Q: The target is a DUF4314 domain-containing protein from Fibrobacter.

Target sequence: MEQGKFKVGDRIRIVRMDGEPEYSGREGVIDHVSPAYEPLGILEQLHGTWGGLAVQPERDEIEIIQQGE

Starting minibinder: GKIIEAKSPEELARLAERVIRVLEEMDPSRAERVAQTLRVVQHERLMDARKHQEILSEFLADPSPEGLERLAEEAHAALN

Predicted structure:
Amino acid sequence: MEQGKFKVGDRIRIVRMDGEPEYSGREGVIDHVSPAYEPLGILEQLHGTWGGLAVQPERDEIEIIQQGE
Amino acid sequence: GKIIEAKSPEELARLAERVIRVLEEMDPSRAERVAQTLRVVQHERLMDARKHQEILSEFLADPSPEGLERLAEEAHAALN
């Protein structure tokens, strides 16, 4: 149920970014979605206006605050 | 001006692997996120080869926490 849940334009809150306490509580708008690629062990990554580090939904705890149009 | 020849795709892949190994030794937690971003940029060819080479080479010349932040920021910019 996690595939395709996030899209460019969604606003999210980072509840917890594993290993990055400074990112907790940040909000931002997704500006790029990098899909997972299981054969190489690549996790889905979300980039956005919250900062330079990508969110990995499989490791991190995030919430959608507002869906984009 | 200077003329800098772009590396071949194979040379860029080896350079990226070196960068990823250095990142993993420096800061394993942060390195995983940045390494995945770099792999996406490389796999999807989102960045010009010369710029990609330049960013990786600059990091290797000064592998520091500040250099890592610049590398992450530049990789993110390539996605946009």
């Amino acid at each position: 149920m996690e595939q395709g849940k996030f899209k460019v334009g969604d606003r999210i809150r980072i509840v917890r970014m594993d290993g990055e306490p400074e990112y907790s509580g940040r909000e931002g708008v997704i500006d790029h979605v990098s899909p997972a690629y299981e054969p190489l062990g690549i996790l889905e990554q979300l980039h956005g206006t919250w900062g330079g580090l990508a969110v990995q939904p499989e490791r991190d705890e995030i919430e959608i605050i507002q869906q984009g149009e | 001006g200077k003329i800098i020849e772009a590396k071949s795709p194979e040379e860029l892949a080896r350079l990226a692997e070196r960068v990823i190994r250095v990142l993993e030794e420096m800061d394993p937690s942060r390195a995983e996120r940045v390494a995945q971003t770099l792999r996406v940029v490389q796999h999807e060819r989102l960045m010009d080869a010369r710029k990609h080479q330049e960013i990786l080479s600059e990091f290797l010349a000064d592998p520091s926490p500040e250099g890592l932040e610049r590398l992450a920021e530049e990789a993110h910019a390539a996605l946009n």

All structures and binding changes here are computational predictions, not observations.

With the starting binder as the reference, does Arg30Asn + Leu79Ile reduce its hold on the target?

A: Yes, the predicted hold is reduced, so the reference stays. The substitutions sit in binder helices 2 and 4, but neither design docks convincingly, so no contacts explain the drop.

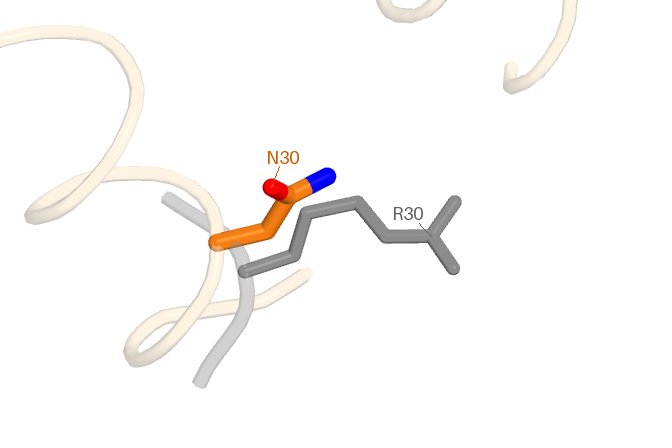
Arg30Asn, with the old binder laid onto the new pose, the old side chain gray and the new orange; target residues, blue in close-ups, are too distant to appear. Here and below, any dashes link polar atoms that lie close in one sampled model; the text counts only contacts that most of the models share.

Q: Is binding enhanced by Glu32Phe + Arg33Phe?

A: No, predicted binding is diminished, and the mutant is dropped. Two charged side chains on helix 2 become aromatic, but the binder's placement remains uncertain, as does the cause.

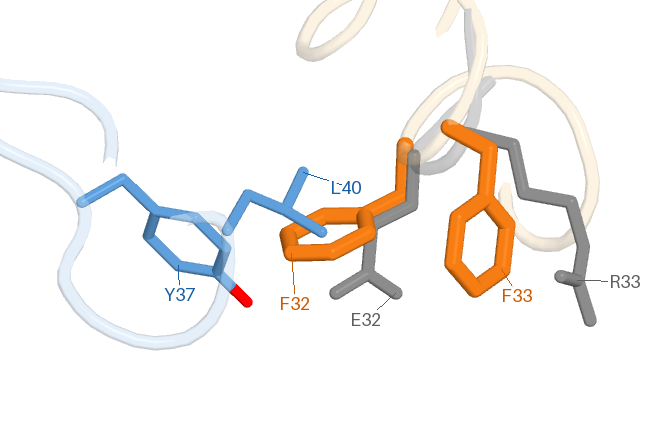
Glu32Phe + Arg33Phe with target Tyr37 and Leu40, the old binder laid onto the new pose.

Q: Suppose someone swaps in His43Arg + Glu73Asp. Is that an upgrade?

A: Yes, a predicted upgrade, and the new reference. The binder now settles into a defined position. Its Asp73, on helix 4, hydrogen-bonds to the backbone of target Gly52, while its Arg43, on helix 2, has no consistent partner. The shorter acid may fit that target loop better, though neither substitution is tested alone.

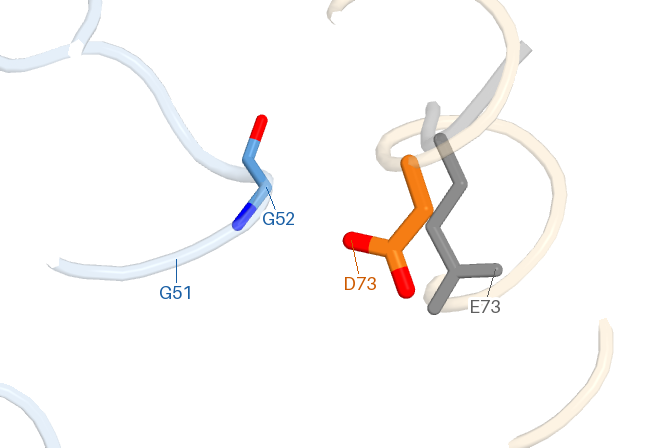
Glu73Asp with target Gly51 and Gly52.

Q: Is Ala72His + His76Val a better binder than the reference?

A: No, it is predicted to be poorer and is discarded. On binder helix 4, Ala72 rests against target Gly52. Binder His76 lies against target Asp31, His47 and Gly48, hydrogen-bonding to Asp31 and the Gly51 backbone. The mutant cannot be placed reliably. Valine's side chain cannot make those bonds, and histidine at 72 may crowd the loop.

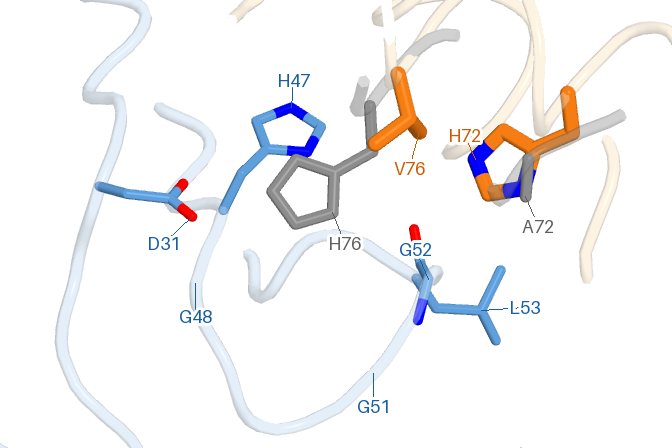
Ala72His + His76Val with target Asp31, His47, Gly48, Gly51 and Gly52.

Q: True or false: Arg30Ser + Thr37Val boosts affinity.

A: False; computed affinity goes down, and the reference stands. Binder Arg30 forms a salt bridge with target Glu20 and touches target Leu53. Binder Thr37, also on helix 2, hydrogen-bonds to target Gln45 and meets target His47. Losing the charge, the hydroxyl or both may explain why docking becomes uncertain.

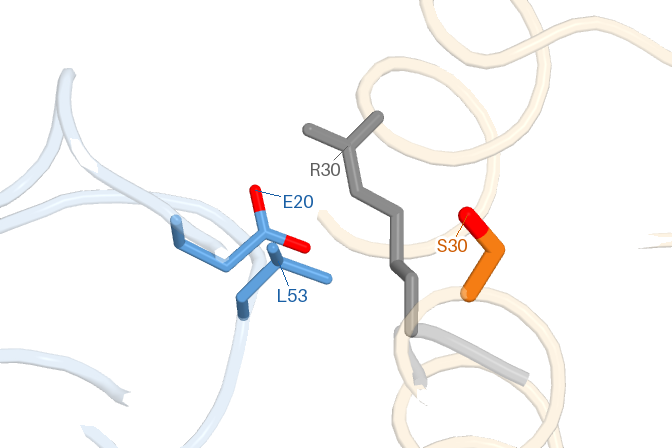
Arg30Ser laid onto the earlier pose, with target Glu20 and Leu53.

Q: Does Gln36Asn + Arg70Glu + Asn80Ala hold on more tightly?

A: Seemingly not; its modelled grip stays similar, so it is not adopted. On helix 2, the shorter Asn36 still touches target Ile42 but loses glutamine's hydrogen bonds to target Gln45 and the Leu43 backbone. Binder Ala72 also leaves target Gly52. Binder positions 70 and 80 have no lasting contact before or after. The lost interactions appear to cost little.

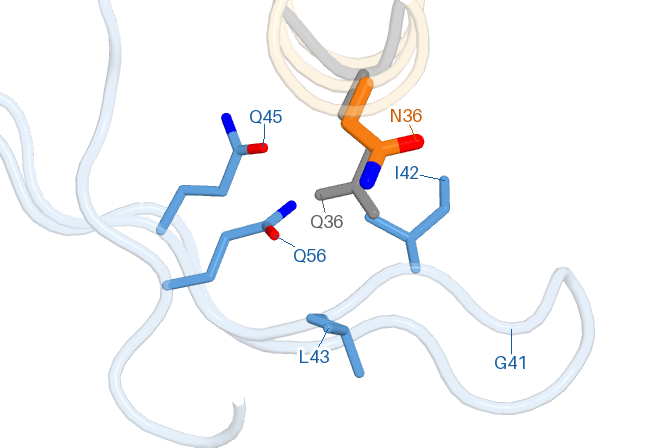
Gln36Asn with target Ile42, Leu43 and Gln45.

Q: Does Arg33Lys + Asp73Glu + His76Ala reduce the hold?

A: Yes, the predicted hold is greatly reduced, and the reference stays. Binder Arg33 touches target Met17, pairs with target Asp60 and hydrogen-bonds to the target backbone at Asp18 and Ala54. Lysine keeps the charge but probably cannot span so many partners. The mutant, which has no clear placement, also loses the His76 ring and lengthens the acid at 73, so the blame cannot be assigned.

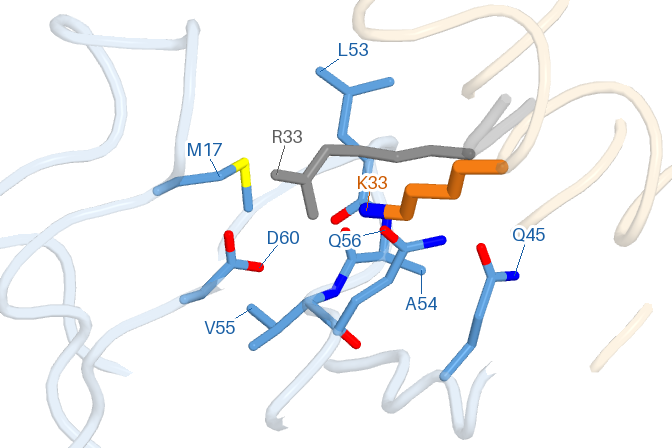
Arg33Lys laid onto the earlier pose, with target Met17, Ala54 and Asp60.

Q: Is binding enhanced by Glu32Ser + Leu79Arg?

A: No, it is diminished in the prediction, and neither substitution is kept. Binder Glu32 forms a salt bridge with target Arg59, and binder Leu79 nestles against target His32 and His47. Serine removes the charge, and arginine may suit those rings less well, although the mutant's position is too uncertain to tell.

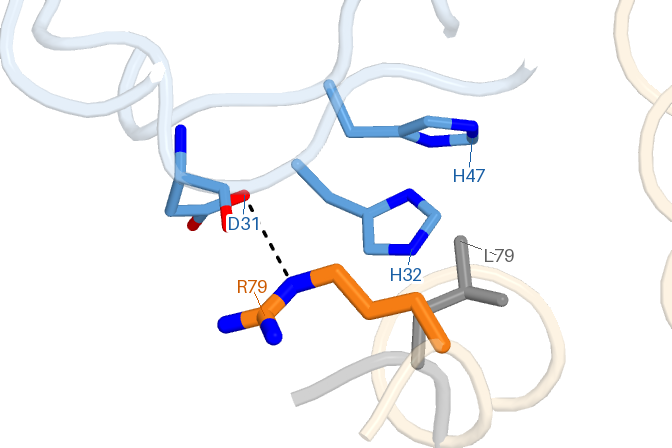
Leu79Arg with target Asp31, His32 and His47.

Q: Would swapping in Glu32Arg + Asp73Glu + Leu79Lys be an upgrade?

A: No, a predicted downgrade, leaving the reference unchanged. No dependable docking emerges. Arginine at binder position 32 could repel target Arg59, while the other substitutions may disturb the bond to target Gly52 and the packing against the target histidines.

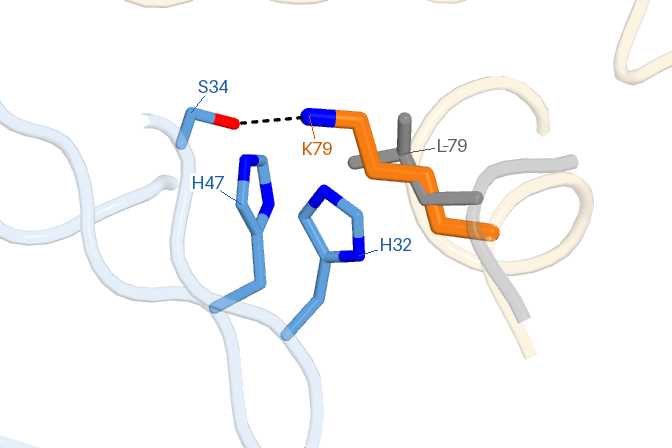
Leu79Lys with target His32, Ser34 and His47.

Q: Does Arg30Phe + Ala72Pro make a better binder than the reference?

A: No, a far poorer one by prediction, so it is set aside. Phenylalanine cannot replace the salt bridge to target Glu20, and proline may distort binder helix 4 where alanine meets target Gly52. Either could account for the loss of a defined binding position.

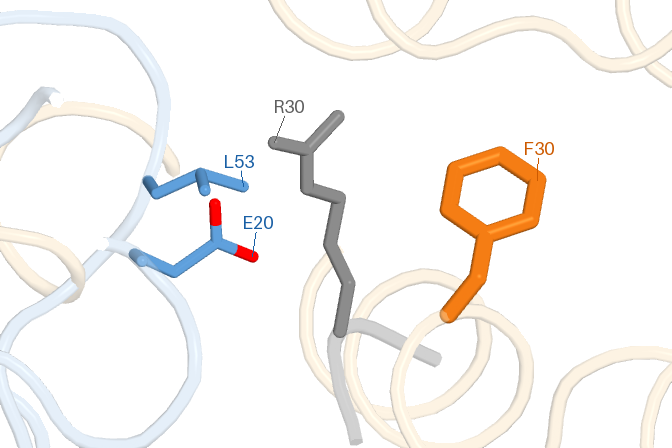
Arg30Phe laid onto the earlier pose, with target Glu20 and Leu53.

Q: True or false: Arg33His + Leu79Gly raises affinity.

A: False; expected affinity falls, and the reference remains. Histidine is shorter than arginine and mostly neutral, so it probably cannot sustain the link to target Asp60. Glycine leaves no side chain to cover target His32 and His47. The mutant's own contacts are unresolved.

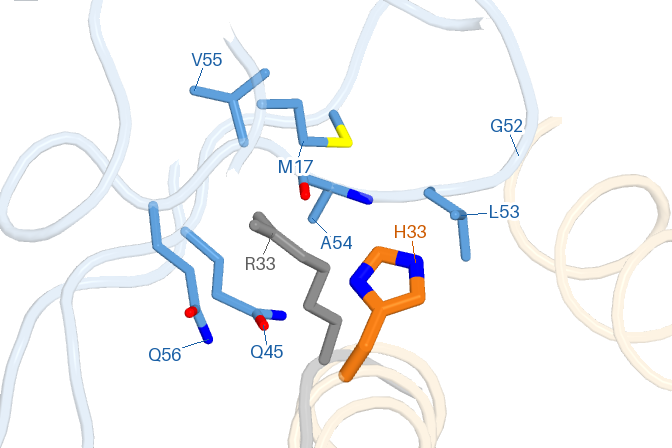
Arg33His laid onto the earlier pose, with target Met17, Ala54 and Gln56.

Q: Does Arg30Ser + Ala72Pro + Leu79Asn grip more tightly?

A: Seemingly not; its predicted grip loosens sharply, and it is rejected. It removes the charge facing target Glu20, puts a helix breaker beside target Gly52 and offers the target histidines a small polar group in place of leucine. With no trustworthy docking, these possible causes stay entangled.

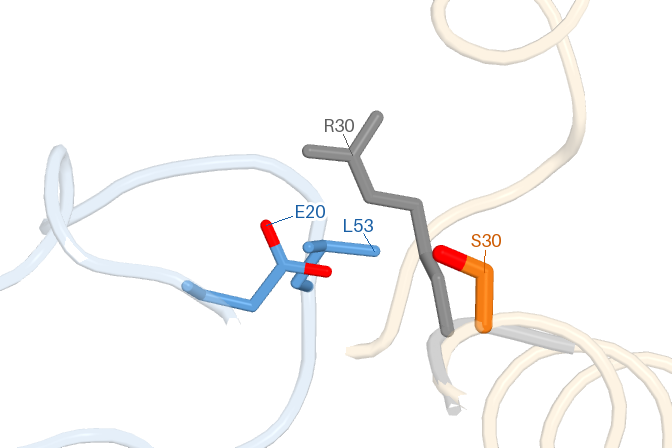
Arg30Ser laid onto the earlier pose, beside target Glu20 and Leu53.

Q: Does Arg14Glu + Gln36Asn + Asn80Ala weaken the hold?

A: No, the computed hold is about the same, and the reference stays. Binder Asn36 keeps the hydrogen bond to target Gln45 this time but loses target Ile42 and Leu43. Position 14, on binder helix 1, remains out of contact, and the terminal Ala80 just grazes target Asp31. Position 36 again seems to tolerate a shorter amide.

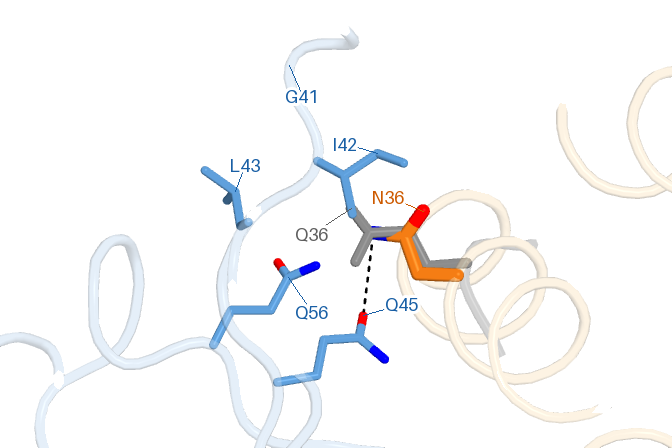
Gln36Asn beside target Ile42, Leu43 and Gln45.

Q: Is binding enhanced by Val22Arg + Gln36Asn + Val40Asn?

A: Yes, predicted binding is enhanced, and this mutant becomes the reference. On helix 2, Asn40 meets target Ser34, where valine had no stable contact, and a polar amide plausibly suits that serine. Binder Asn36 retains only target Ile42, binder His76 loses its bond to target Gly51, and position 22 on helix 1 stays off the interface. The contacts explain the gain only partly, and no single substitution can be credited.

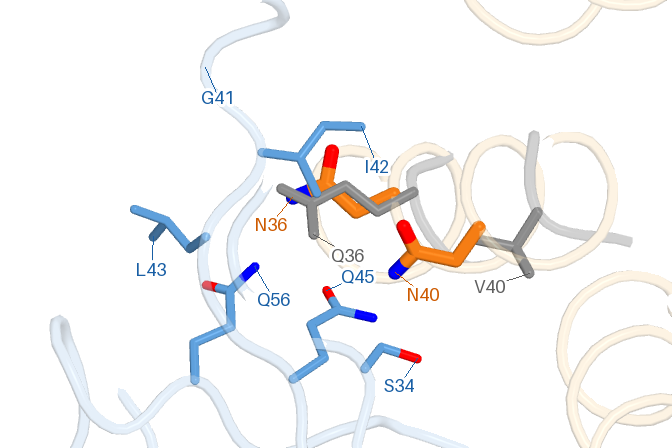
Gln36Asn + Val40Asn with target Ser34, Ile42 and Gln45.

Q: Suppose Arg39Val + Glu44Gln goes in. Is that an upgrade?

A: No, a large predicted downgrade, so neither is carried forward. On binder helix 2, Arg39 leans on target Ile42, and Glu44 brushes target His32 and Ser34. Valine may lack the reach, or the charges may matter, but such modest contacts hardly explain why the mutant no longer docks reliably.

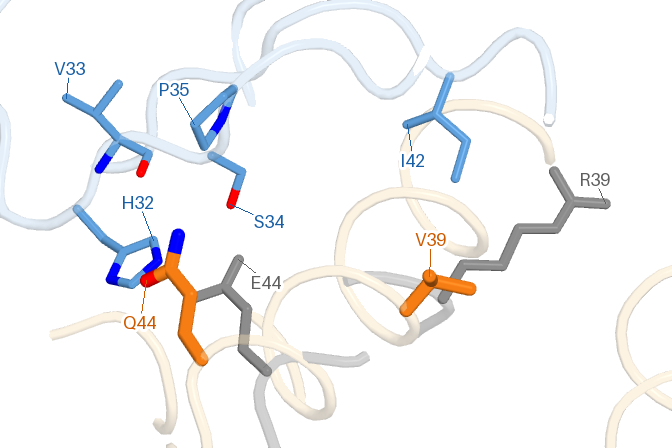
Arg39Val + Glu44Gln laid onto the earlier pose, with target His32, Ser34 and Ile42.

Q: Is Arg33Tyr + Asn40Lys a better binder than the reference?

A: No, it is modelled as far poorer and is dropped. Tyrosine cannot reproduce arginine's salt bridge to target Asp60 and probably forfeits the bonds to the target's Asp18 and Ala54 backbones. Lysine may also fit poorly against target Ser34. Where this mutant sits is unclear.

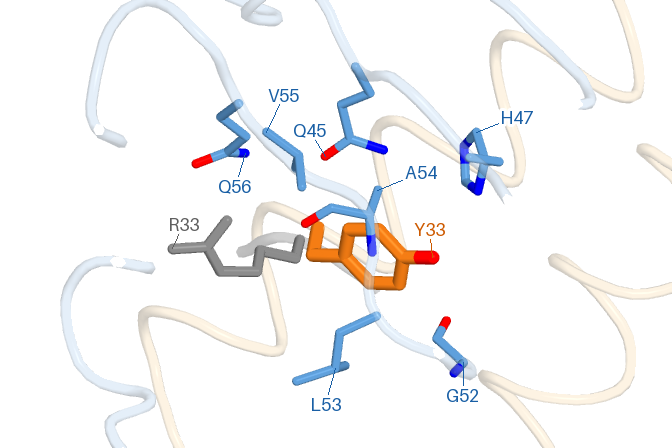
Arg33Tyr laid onto the earlier pose, with target Gln45, Ala54 and Gln56.

Q: True or false: Pro28Thr + Asn80Ala boosts affinity.

A: True, predicted affinity rises greatly, making this the reference. Position 28, in the loop before helix 2, has no regular target contact either way, but neighbouring binder Ser29 gains a hydrogen bond to the backbone of target Asp18. Binder residue 80 skims target Asp31 before and after. Removing proline may let the start of the helix adjust. Asn80Ala also appears in two neutral mutants, which points toward Pro28Thr without isolating it.

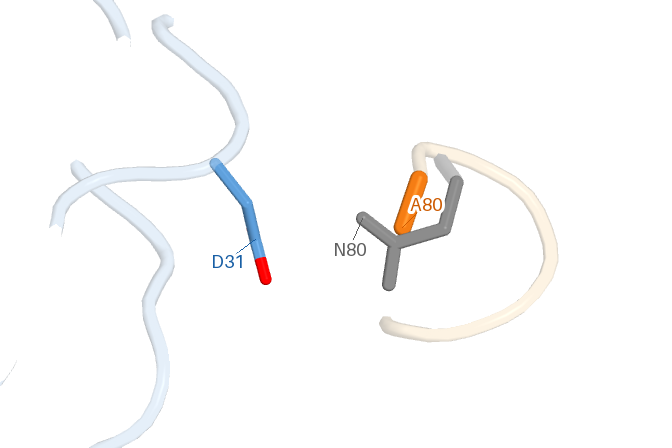
Asn80Ala with target Asp31.

Q: Does Asp73Asn + Leu79Lys hold on more tightly?

A: Seemingly not; its computed grip loosens greatly, and the reference stands. Binder residue 73 only grazes target Gly52 in either form. Lys79 still lies against target His32 and His47 but loses leucine's backbone hydrogen bond to His32, while it and binder Glu44 each gain a bond to target Ser34. The contacts alone do not explain so large a drop; partly burying lysine's charge or losing the acid may contribute.

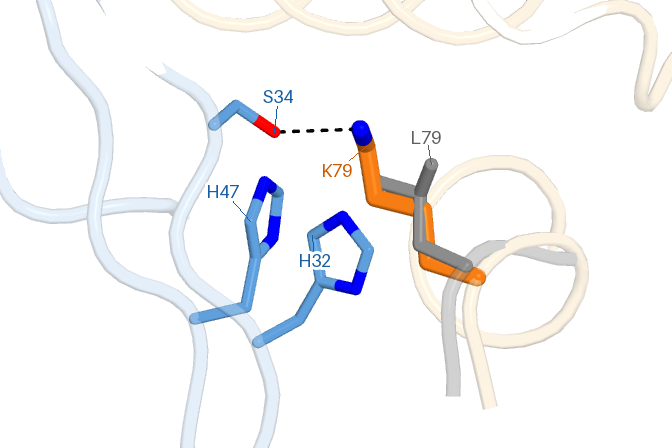
Leu79Lys beside target His32, Ser34 and His47.

Q: Which design is best overall?

A: The one carrying Val22Arg + Pro28Thr + Gln36Asn + Val40Asn + His43Arg + Glu73Asp + Asn80Ala. It is predicted to bind far better than the start, with a confidently modelled interface.

Its sequence: GKIIEAKSPEELARLAERVIRRLEEMDTSRAERVANTLRNVQRERLMDARKHQEILSEFLADPSPEGLERLADEAHAALA

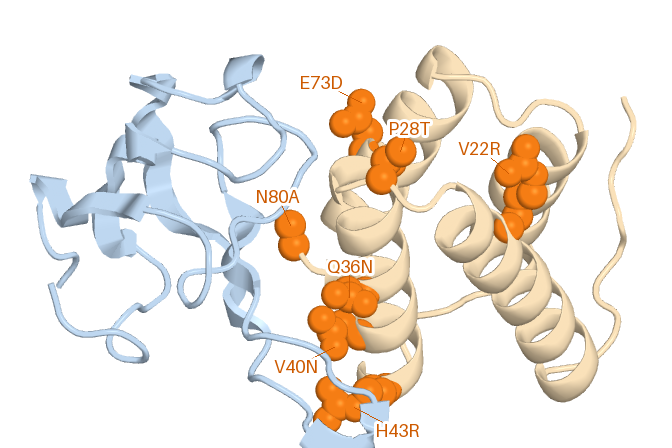
The final complex, with the target pale blue, the binder pale orange and side chains that differ from the start as orange spheres.

Q: What does this target want from a binder?

A: The predictions favor a largely polar, charged face on helix 2. Binder Arg30, Glu32 and Arg33 pair with target Glu20, Arg59 and Asp60 respectively, and binder Ser29 and Arg33 bond to the target backbone. Further along, the binder offers Thr37's hydroxyl to target Gln45, Asn36 and Arg39 to target Ile42, Asn40 to target Ser34, Arg43 to target Tyr37, and Glu44 to target His32. Either amide seems acceptable at 36.

On helix 4, they favor a small Ala72 and a short acidic Asp73 near target Gly52, histidine at 76 against target Asp31 and His47, and hydrophobic leucine at 79 against target His32 and His47.

They disfavor replacing the binder's arginines at 30 and 33, removing the acid at 32 or the ring at 76, pairing Arg39Val with Glu44Gln, putting proline or histidine at 72, or using lysine, arginine, asparagine or glycine at 79. Every mutant combines substitutions, so each single-position preference remains an inference.